# Mutating a minibinder against dihydrofolate reductase

Target, bacterial dihydrofolate reductase: MEINLIVAVDEKNGIGKDNKLPWHLPADLLHFKKLTTGFPIIMGRKTFDSIGRVLPNRRNIVISRQSNLEIPGAEVTDSLQGALDLCKDEKDVFIIGGAQIFGQALPLADSIYLTVIKHDFDADTFFPPIDKQNWKESTVCIEKPDEKNIYSYSFIKYIKA

Starting minibinder: MSERAERLLRFLEENAGEIFRQIPNEEDVFERLRRIARENGVDPDSPEYKEVMRLFLLRYGGQLMVLFGMEESDFEEFR

Predicted complex (target, then binder):
């Protein structure tokens, strides 16, 4: 089973502000959909609430300590390890946030799919620093702004060095 | 574009997150958007509605694809 982190960050590793994505970048949403469709997505409760609905065509797994929480169309568990155990027969799983879940998952991850947006959005929540001694860039795609996507951005895949 | 079409576009953009959270899983998103247009005085069968949707989908089409499982082919009538 491949454990993948997927995340978009600003130029200061910011991932959120006021429990929301601070940017609007349709190309990143399409990238996310293409990579995660058909595989489990694992997220914390705050990330689920920010998305606002169960995402179609994927197993949605929500980590929450609330013992009686039920989310129709999703699986709920109380830990990252519990979420990973639910996925033991899966080829790939995607950790999609938030910051606490990324911090727990980073030591376990095989790959990081990182989108870097070349702008400072004054974020209040951050992705952990990626240590270049432990992580190697496998692919890099640099994208210019266009009509739909008003920022410069890059898609980067990291694999363990 | 007419003043009412510009008001509709602004309403959709300002309220997109709330609108998307409130649509039931079984409801057709485009039927909800057509209803909102009528409530704002824009005929959803008119050329001006198509222009509103073209502009809206440039910004919010990605969210519709992620949240509702839509594809780019679902947007072709508005291009």
């Amino acid at each position: 089973m491949e454990i993948n982190l997927i995340v978009a960050v600003d130029e200061k590793n910011g991932i959120g502000k006021d429990n929301k994505l601070p940017w609007h970048l349709p190309a990143d949403l399409l990238h996310f959909k293409k990579l995660t469709t058909g595989f489990p997505i694992i997220m914390g409760r705050k990330t689920f609430d920010s998305i606002g609905r169960v995402l179609p065509n994927r197993r949605n797994i929500v980590i929450s300590r609330q013992s009686n929480l039920e989310i129709p169309g999703a699986e709920v568990t109380d830990s990252l390890q519990g979420a990973l155990d639910l996925c033991k027969d899966e080829k790939d799983v995607f950790i999609i946030g938030g910051a606490q879940i990324f911090g727990q998952a980073l030591p376990l991850a095989d790959s990081i799919y990182l989108t870097v947006i070349k702008h400072d959005f004054d974020a209040d929540t951050f992705f952990p620093p990626i240590d270049k001694q432990n992580w190697k860039e496998s692919t890099v795609c640099i994208e210019k702004p266009d009509e739909k996507n008003i920022y410069s951005y890059s898609f980067i895949k990291y694999i363990k060095a | 574009m007419s003043e009412r079409a510009e008001r509709l576009l602004r309403f959709l953009e300002e309220n997109a997150g709330e609108i998307f959270r409130q649509i039931p899983n079984e409801e057709d998103v485009f039927e909800r958007l057509r209803r909102i247009a009528r409530e704002n005085g824009v005929d959803p069968d008119s050329p001006e509605y198509k222009e509103v949707m073209r502009l809206f989908l440039l910004r919010y089409g990605g969210q519709l694809m992620v949240l509702f499982g839509m594809e780019e082919s679902d947007f072709e009538e508005f291009r």

Every structure and effect described here comes from a computer prediction of the interface, not from measurement.

## Round 1: F68S/E71H

In the starting design, the first baseline, binder F68 rests against target R53, and binder E71 forms a salt bridge with target K33. Could F68S/E71H weaken the interaction?

Result: Yes, it is predicted to weaken it greatly, so the baseline stays. The variant cannot be placed reliably on the target. Losing the aromatic ring, the negative charge or both may be responsible.

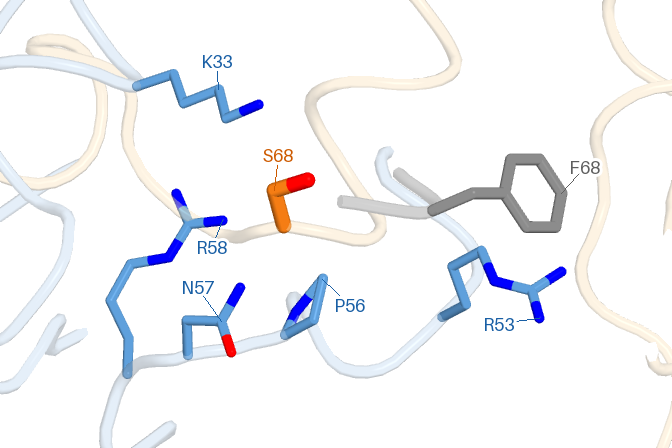
F68S laid onto the earlier design's pose, with the old side chain gray, the new one orange and target K33, R53, P56, N57 and R58 blue. Dashes in these pictures mark polar contacts in a single prediction; the text follows the consensus of the predictions, so the two can differ.

## Round 2: L58K/R59H

On binder helix 3, L58 touches target E147 and K148, while R59 lies against target H24 and makes a backbone hydrogen bond to it. Is L58K/R59H an upgrade over the baseline?

Result: No, it is a predicted downgrade and is dropped. Binder K58 adds a salt bridge to target E147, but H59 only grazes the target, and binder M65 loses its backbone hydrogen bond to target K33. The new charge pair apparently cannot offset these losses.

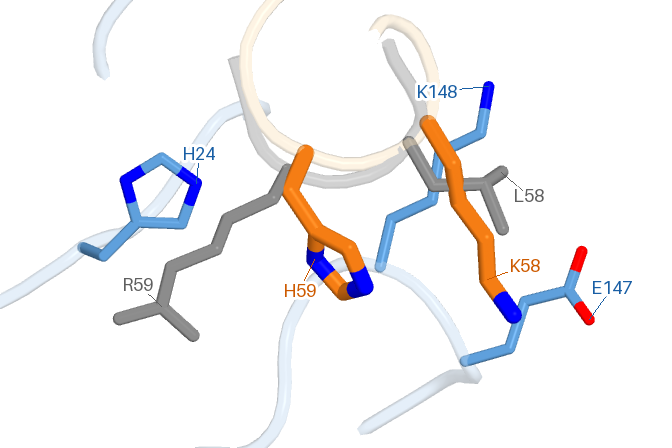
L58K/R59H beside target H24, E147 and K148.

## Round 3: F68D/E71D

Binder F68, on helix 3, meets target R53, and E71, in the following loop, pairs with target K33. Is the interaction likely to be reinforced by F68D/E71D?

Result: No, it is expected to be severely undermined, and the baseline stands. No dependable pose emerges. Aspartates might seem suited to these positive partners, but they offer little packing surface and may be too short to reach.

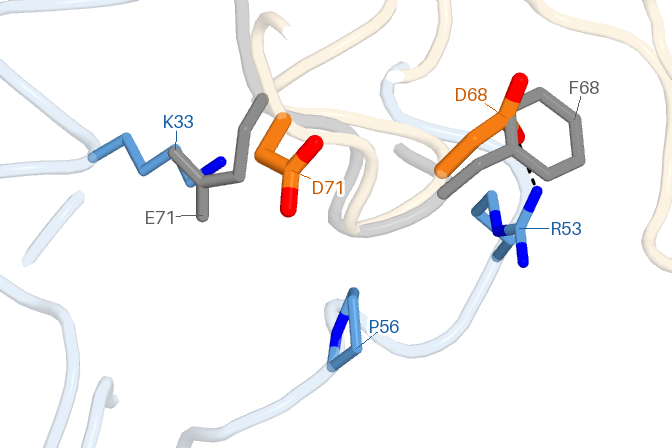
F68D/E71D with target K33, R53 and P56.

## Round 4: A5G/Y60F

Binder A5, in helix 1, has no lasting target contact, while Y60, in helix 3, leans on target H24. Is A5G/Y60F better, worse or the same as the baseline for binding?

Result: About the same in the prediction, and it is not adopted. Binder G5 makes no steady contact either, and F60 still meets target H24, suggesting that the ring can do this job without a hydroxyl.

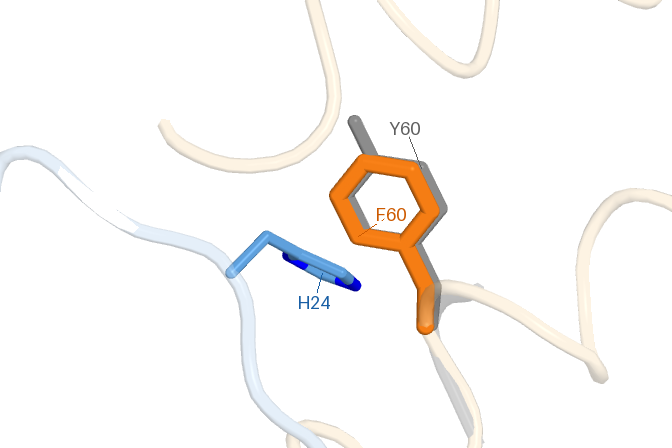
Y60F next to target H24.

## Round 5: V66D/M70Q

Binder V66, on helix 3, nestles among target L29, F32 and L55, and binder loop residue M70 makes a backbone hydrogen bond to target K33. Does V66D/M70Q improve binding, or is it a liability?

Result: It is a major predicted liability and is discarded. The model finds no convincing pose. Burying a charge among hydrophobic side chains is a plausible cause, though M70Q may contribute.

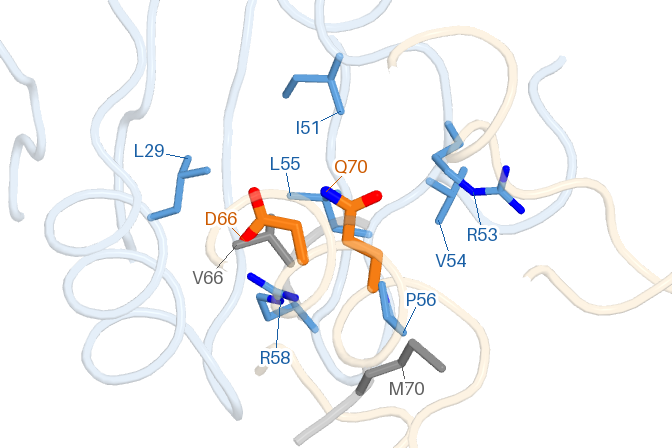
V66D/M70Q laid onto the earlier design's pose, with target L29, I51, R53, V54, L55, P56 and R58.

## Round 6: F68H/E72Q

Binder F68 contacts target R53, whereas E72, in binder helix 4, has no steady partner on the target. Up, down or flat: how does F68H/E72Q affect binding?

Result: Predicted binding goes sharply down, with no trustworthy pose, and the baseline holds. Suspicion falls mainly on position 68, where a smaller, more polar ring may pack less well against arginine, but that mutation is not tested alone.

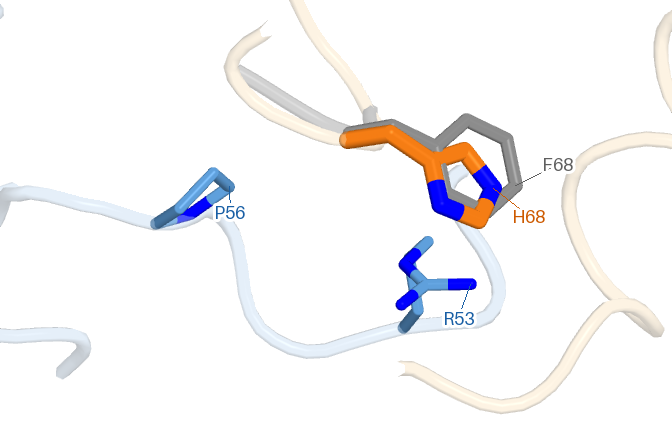
F68H near target R53 and P56.

## Round 7: R59L/F68W

Binder R59 engages target H24, and binder F68 lies against target R53. Could R59L/F68W weaken the interaction?

Result: Yes, a large weakening is predicted, and neither mutation is kept. The pose is too uncertain to read contacts from. Tryptophan may be too bulky despite being aromatic, or the loss of the binder's arginine may matter.

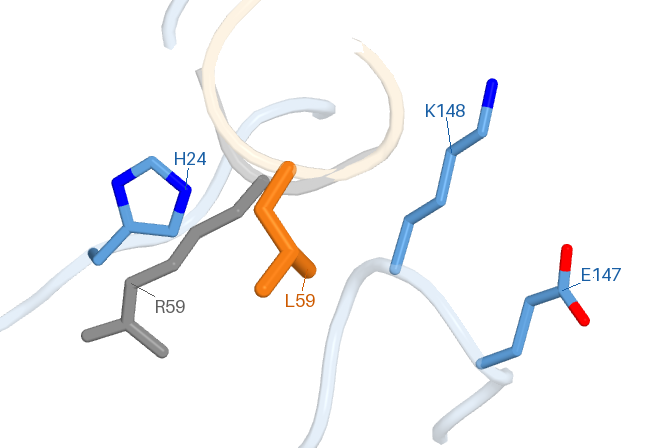
R59L with target H24, E147 and K148.

## Round 8: L58N/M70F

Binder L58 touches target E147 and K148, and binder M70 hydrogen-bonds through its backbone to target K33. Is L58N/M70F an upgrade for binding?

Result: No, it is a computed downgrade, leaving the baseline in place. Binder N58 retains only target K148, while F70 preserves the backbone bond, which needs no particular side chain. Reduced packing at position 58 could explain the decline, although a cost from F70 cannot be excluded.

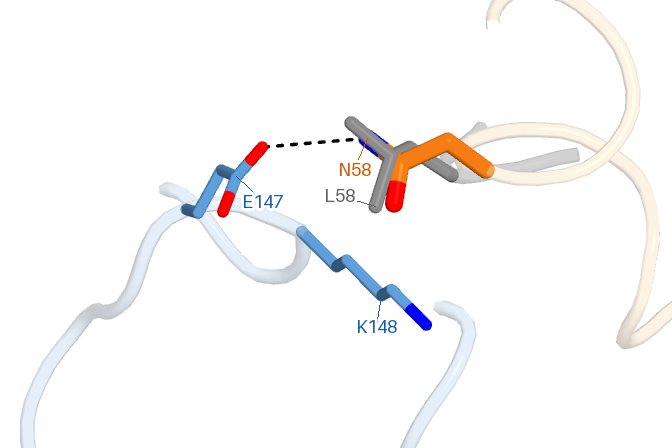
L58N beside target E147 and K148.

## Round 9: Q63F/F68I

Along binder helix 3, Q63 sits against target L29 and F68 against target R53. Is Q63F/F68I likely to reinforce the interaction?

Result: No, it is predicted to undermine it badly and is set aside. No reliable pose is found, as in every round that replaces binder F68. Hydrophobicity alone may not suffice there, though a ring at position 63 could also crowd the interface.

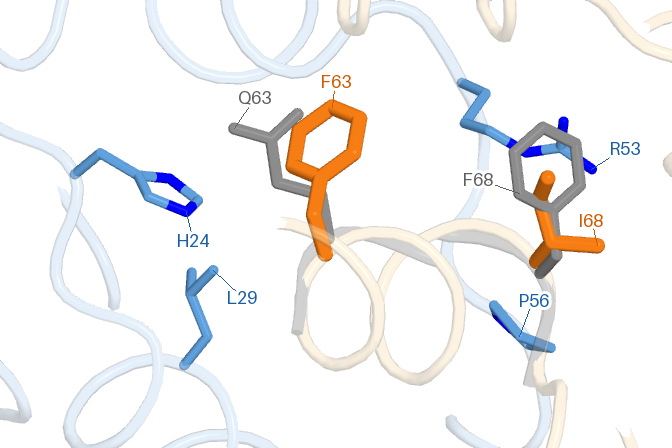
Q63F/F68I with target H24, L29, R53 and P56.

## Round 10: I23S/L67Y

Binder loop residue I23 makes a backbone hydrogen bond to target R53, which binder L67 touches from helix 3. Is I23S/L67Y better, worse or the same as the baseline?

Result: Worse, by prediction, so it is not retained. Binder S23 keeps the bond, and Y67 adds packing against target I51 and L55. Binder Y67 and P24 also gain backbone bonds to target R53. However, hydrogen bonds from binder N25 to target R53 and binder R59 to target H24 disappear. These mixed changes do not clearly explain the decline.

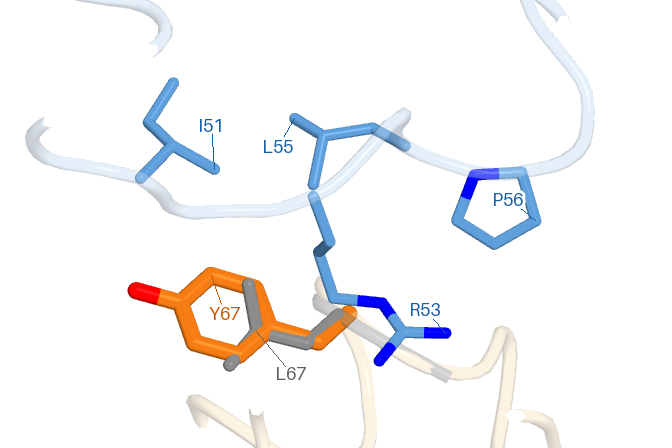
L67Y among target I51, R53, L55 and P56.

## Round 11: I23A/D74E

Binder I23 bonds through its backbone to target R53, while D74, in binder helix 4, has no stable target contact. Does I23A/D74E improve binding, or is it a liability?

Result: It improves predicted binding and becomes the baseline. Neither new residue steadily touches the target, and binder N25 loses its bond to target R53. However, binder R21 now hydrogen-bonds to the backbone of target D49, while binder Q22 forms a backbone-to-backbone bond with target G52 and rests on R53. A smaller residue at position 23 may let the loop settle differently, but its effect cannot be separated from that of D74E.

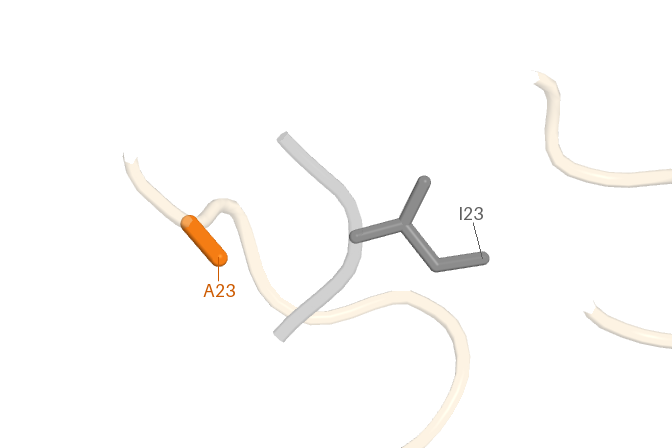
I23A, with the old binder laid onto the new pose and no target residue near enough to draw.

## Round 12: G69D/M70F

In the binder loop after helix 3, G69 just brushes target K33, P56 and N57, and M70 has its backbone bond to target K33. Does G69D/M70F send binding up, down or leave it flat?

Result: Down in the prediction, so the I23A/D74E baseline remains. Binder D69 gains a salt bridge to target K33, packing against P56 and a hydrogen bond to N57, and binder F70 keeps the backbone bond. Yet binder Q22 loses its hold on target G52, R53 and V54. Gains in one loop may come at the other's expense.

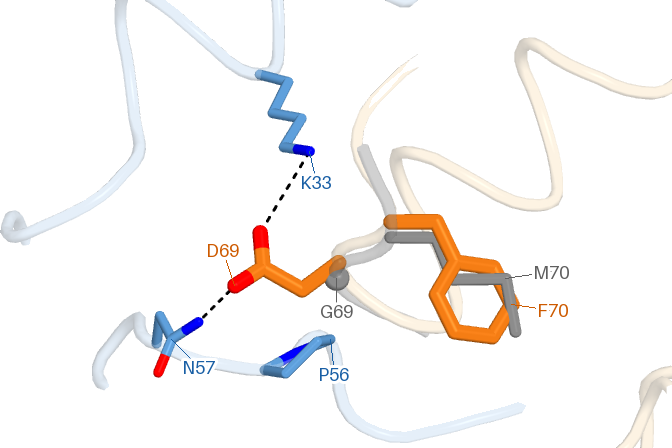
G69D/M70F beside target K33, P56 and N57.

## Round 13: I36V/G62A

Binder I36, in helix 2, makes no steady target contact, and G62, in helix 3, scarcely reaches target L29. Could I36V/G62A weaken the interaction?

Result: Unlikely; it is predicted to strengthen it, and both mutations join the baseline. Binder A62 fits against target P26, L29 and L30, while V36 still lacks steady contact. Binder M65 and V66 gain packing against target K33, though binder L58, R59 and Q63 each give some up elsewhere. Alanine plausibly fills a small hydrophobic gap and steadies the helix, but I36V may contribute too.

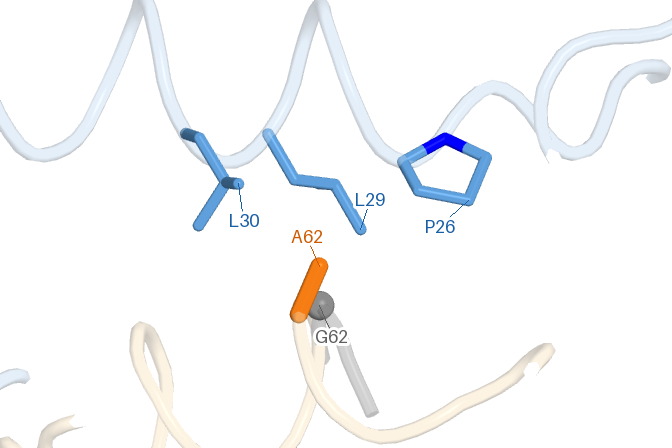
G62A with target P26, L29 and L30.

## Round 14: Q22M/M65F

Binder Q22 hydrogen-bonds to the backbone of target G52 and V54 and leans on R53. On helix 3, binder M65 touches target L30 and K33. Is Q22M/M65F an upgrade over the baseline?

Result: No, it is a steep predicted downgrade and is rejected. Binder F65 keeps the same partners, but M22 makes only a backbone bond to target R53. That arginine loses its hydrogen bond with binder F20 and its salt bridge with binder E26. Disruption of this polar network probably outweighs new hydrogen bonds to target S50 and R58, though either mutation could be involved.

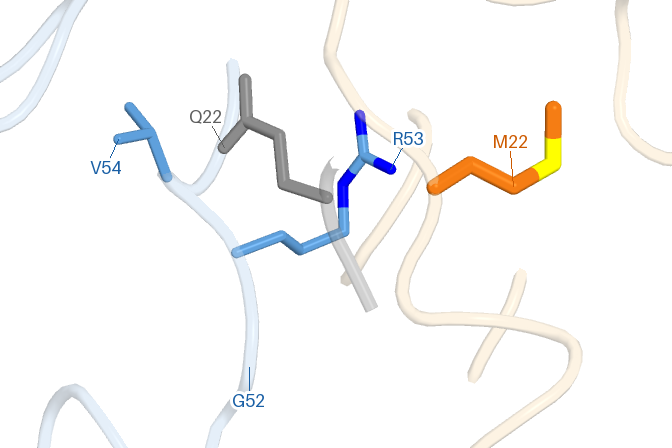
Q22M near target G52, R53 and V54.

## Round 15: Y60F/M65Q

Binder Y60 rests on target H24, and binder M65 on target L30 and K33. Is the interaction likely to be reinforced by Y60F/M65Q?

Result: No, it is expected to be undermined, and the baseline is unchanged. Both new residues keep those partners. Despite some gains elsewhere, binder R21 and Q22 lose contacts with target D49, G52 and R53. Since Y60F looks tolerated in round 4, polar glutamine beside target L30 is the likelier cause, although the baseline now differs.

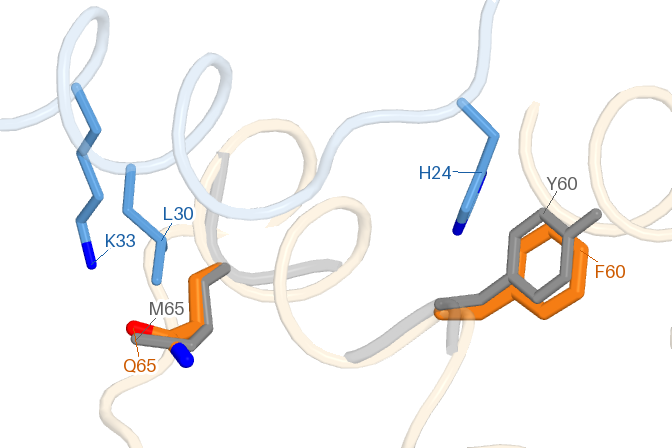
Y60F/M65Q with target H24, L30 and K33.

## Round 16: L58Y/A62L

Binder L58 touches target K148, and binder A62 sits against target P26, L29 and L30. Is L58Y/A62L better, worse or the same for binding?

Result: Far worse, as modelled, and it is dropped. Binder Y58 adds a hydrogen bond and packing with target E147, but L62 misses target L29. Binder M65 also comes away from target L30 and K33, and binder V66 from target F32. Leucine may be too large here, propping the helix off the surface, though tyrosine could share the blame.

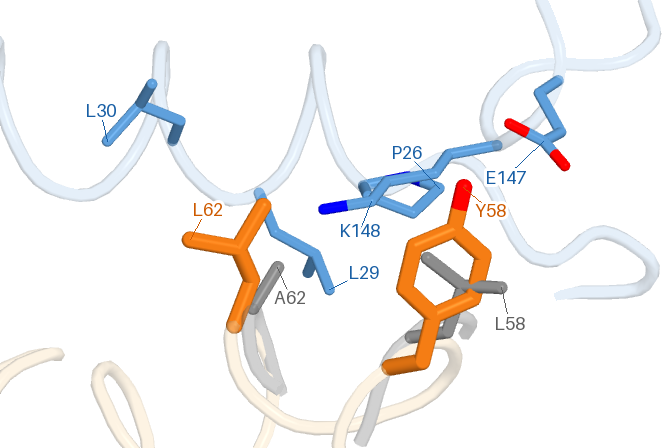
L58Y/A62L with target P26, L29, L30, E147 and K148.

## Round 17: E26W/R59F

Binder loop residue E26 forms a salt bridge with target R53, and binder R59 makes a backbone hydrogen bond to target H24. Does E26W/R59F improve binding, or is it a liability?

Result: It is a predicted liability and is not carried forward. Binder F59 keeps the backbone bond and reaches target K148, but W26 has no steady target contact. Binder A23 gains a backbone bond to target R53, while binder R21 and Q22 lose contacts with target D49, G52 and R53. Removing the salt bridge may unsettle this loop.

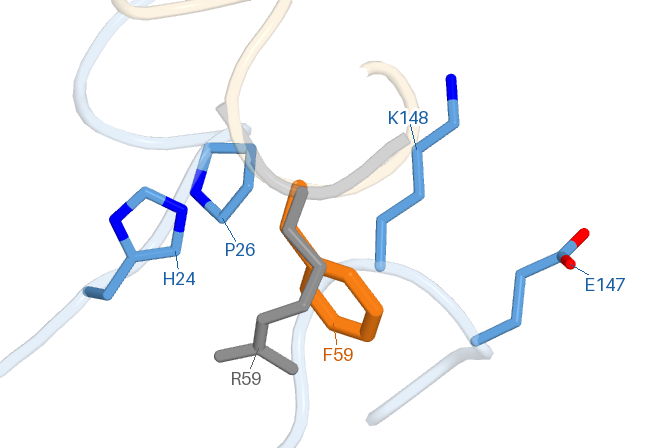
R59F beside target H24, P26, E147 and K148.

## The final design and what the target favors

The best design overall comes from round 13 and carries I23A/I36V/G62A/D74E. It is predicted to bind far better than the start, with a confidently modelled interface.

Final sequence: MSERAERLLRFLEENAGEIFRQAPNEEDVFERLRRVARENGVDPDSPEYKEVMRLFLLRYGAQLMVLFGMEESEFEEFR

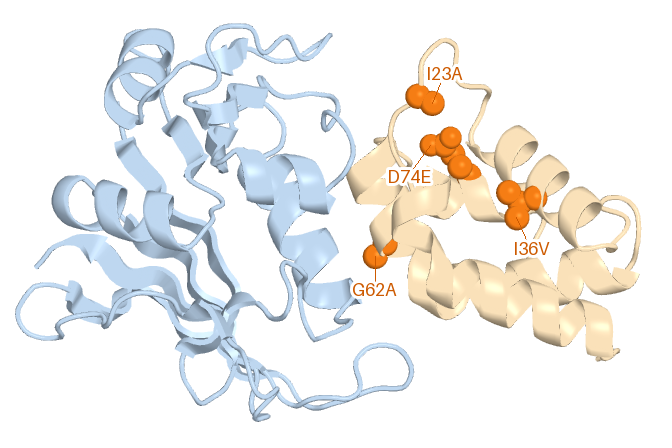
The whole final complex, with the target pale blue, the binder pale orange and side chains that differ from the start as orange spheres.

The predictions favor a close hydrophobic fit between binder helix 3 and target P26, L29, L30, F32 and L55. On the binder, that means a small alanine at 62, a flexible, nonpolar methionine at 65 and a compact valine at 66. Binder L58 and R59 are best retained, while either tyrosine or phenylalanine at 60 can meet target H24.

They also favor surrounding target R53 with binder L67, F68, the backbone of F20 and the acidic E26. Binder R21 and Q22 supply nearby hydrogen bonds, perhaps helped by alanine at 23. Target K33 pairs with the backbone of binder M70 and the acidic E71.

Because the mutations come in pairs, lessons about single positions remain inferences. The predictions argue against replacing binder F68, putting a charge at 66, adding bulk at 62, or gaining a local contact at the expense of the loop around binder Q22.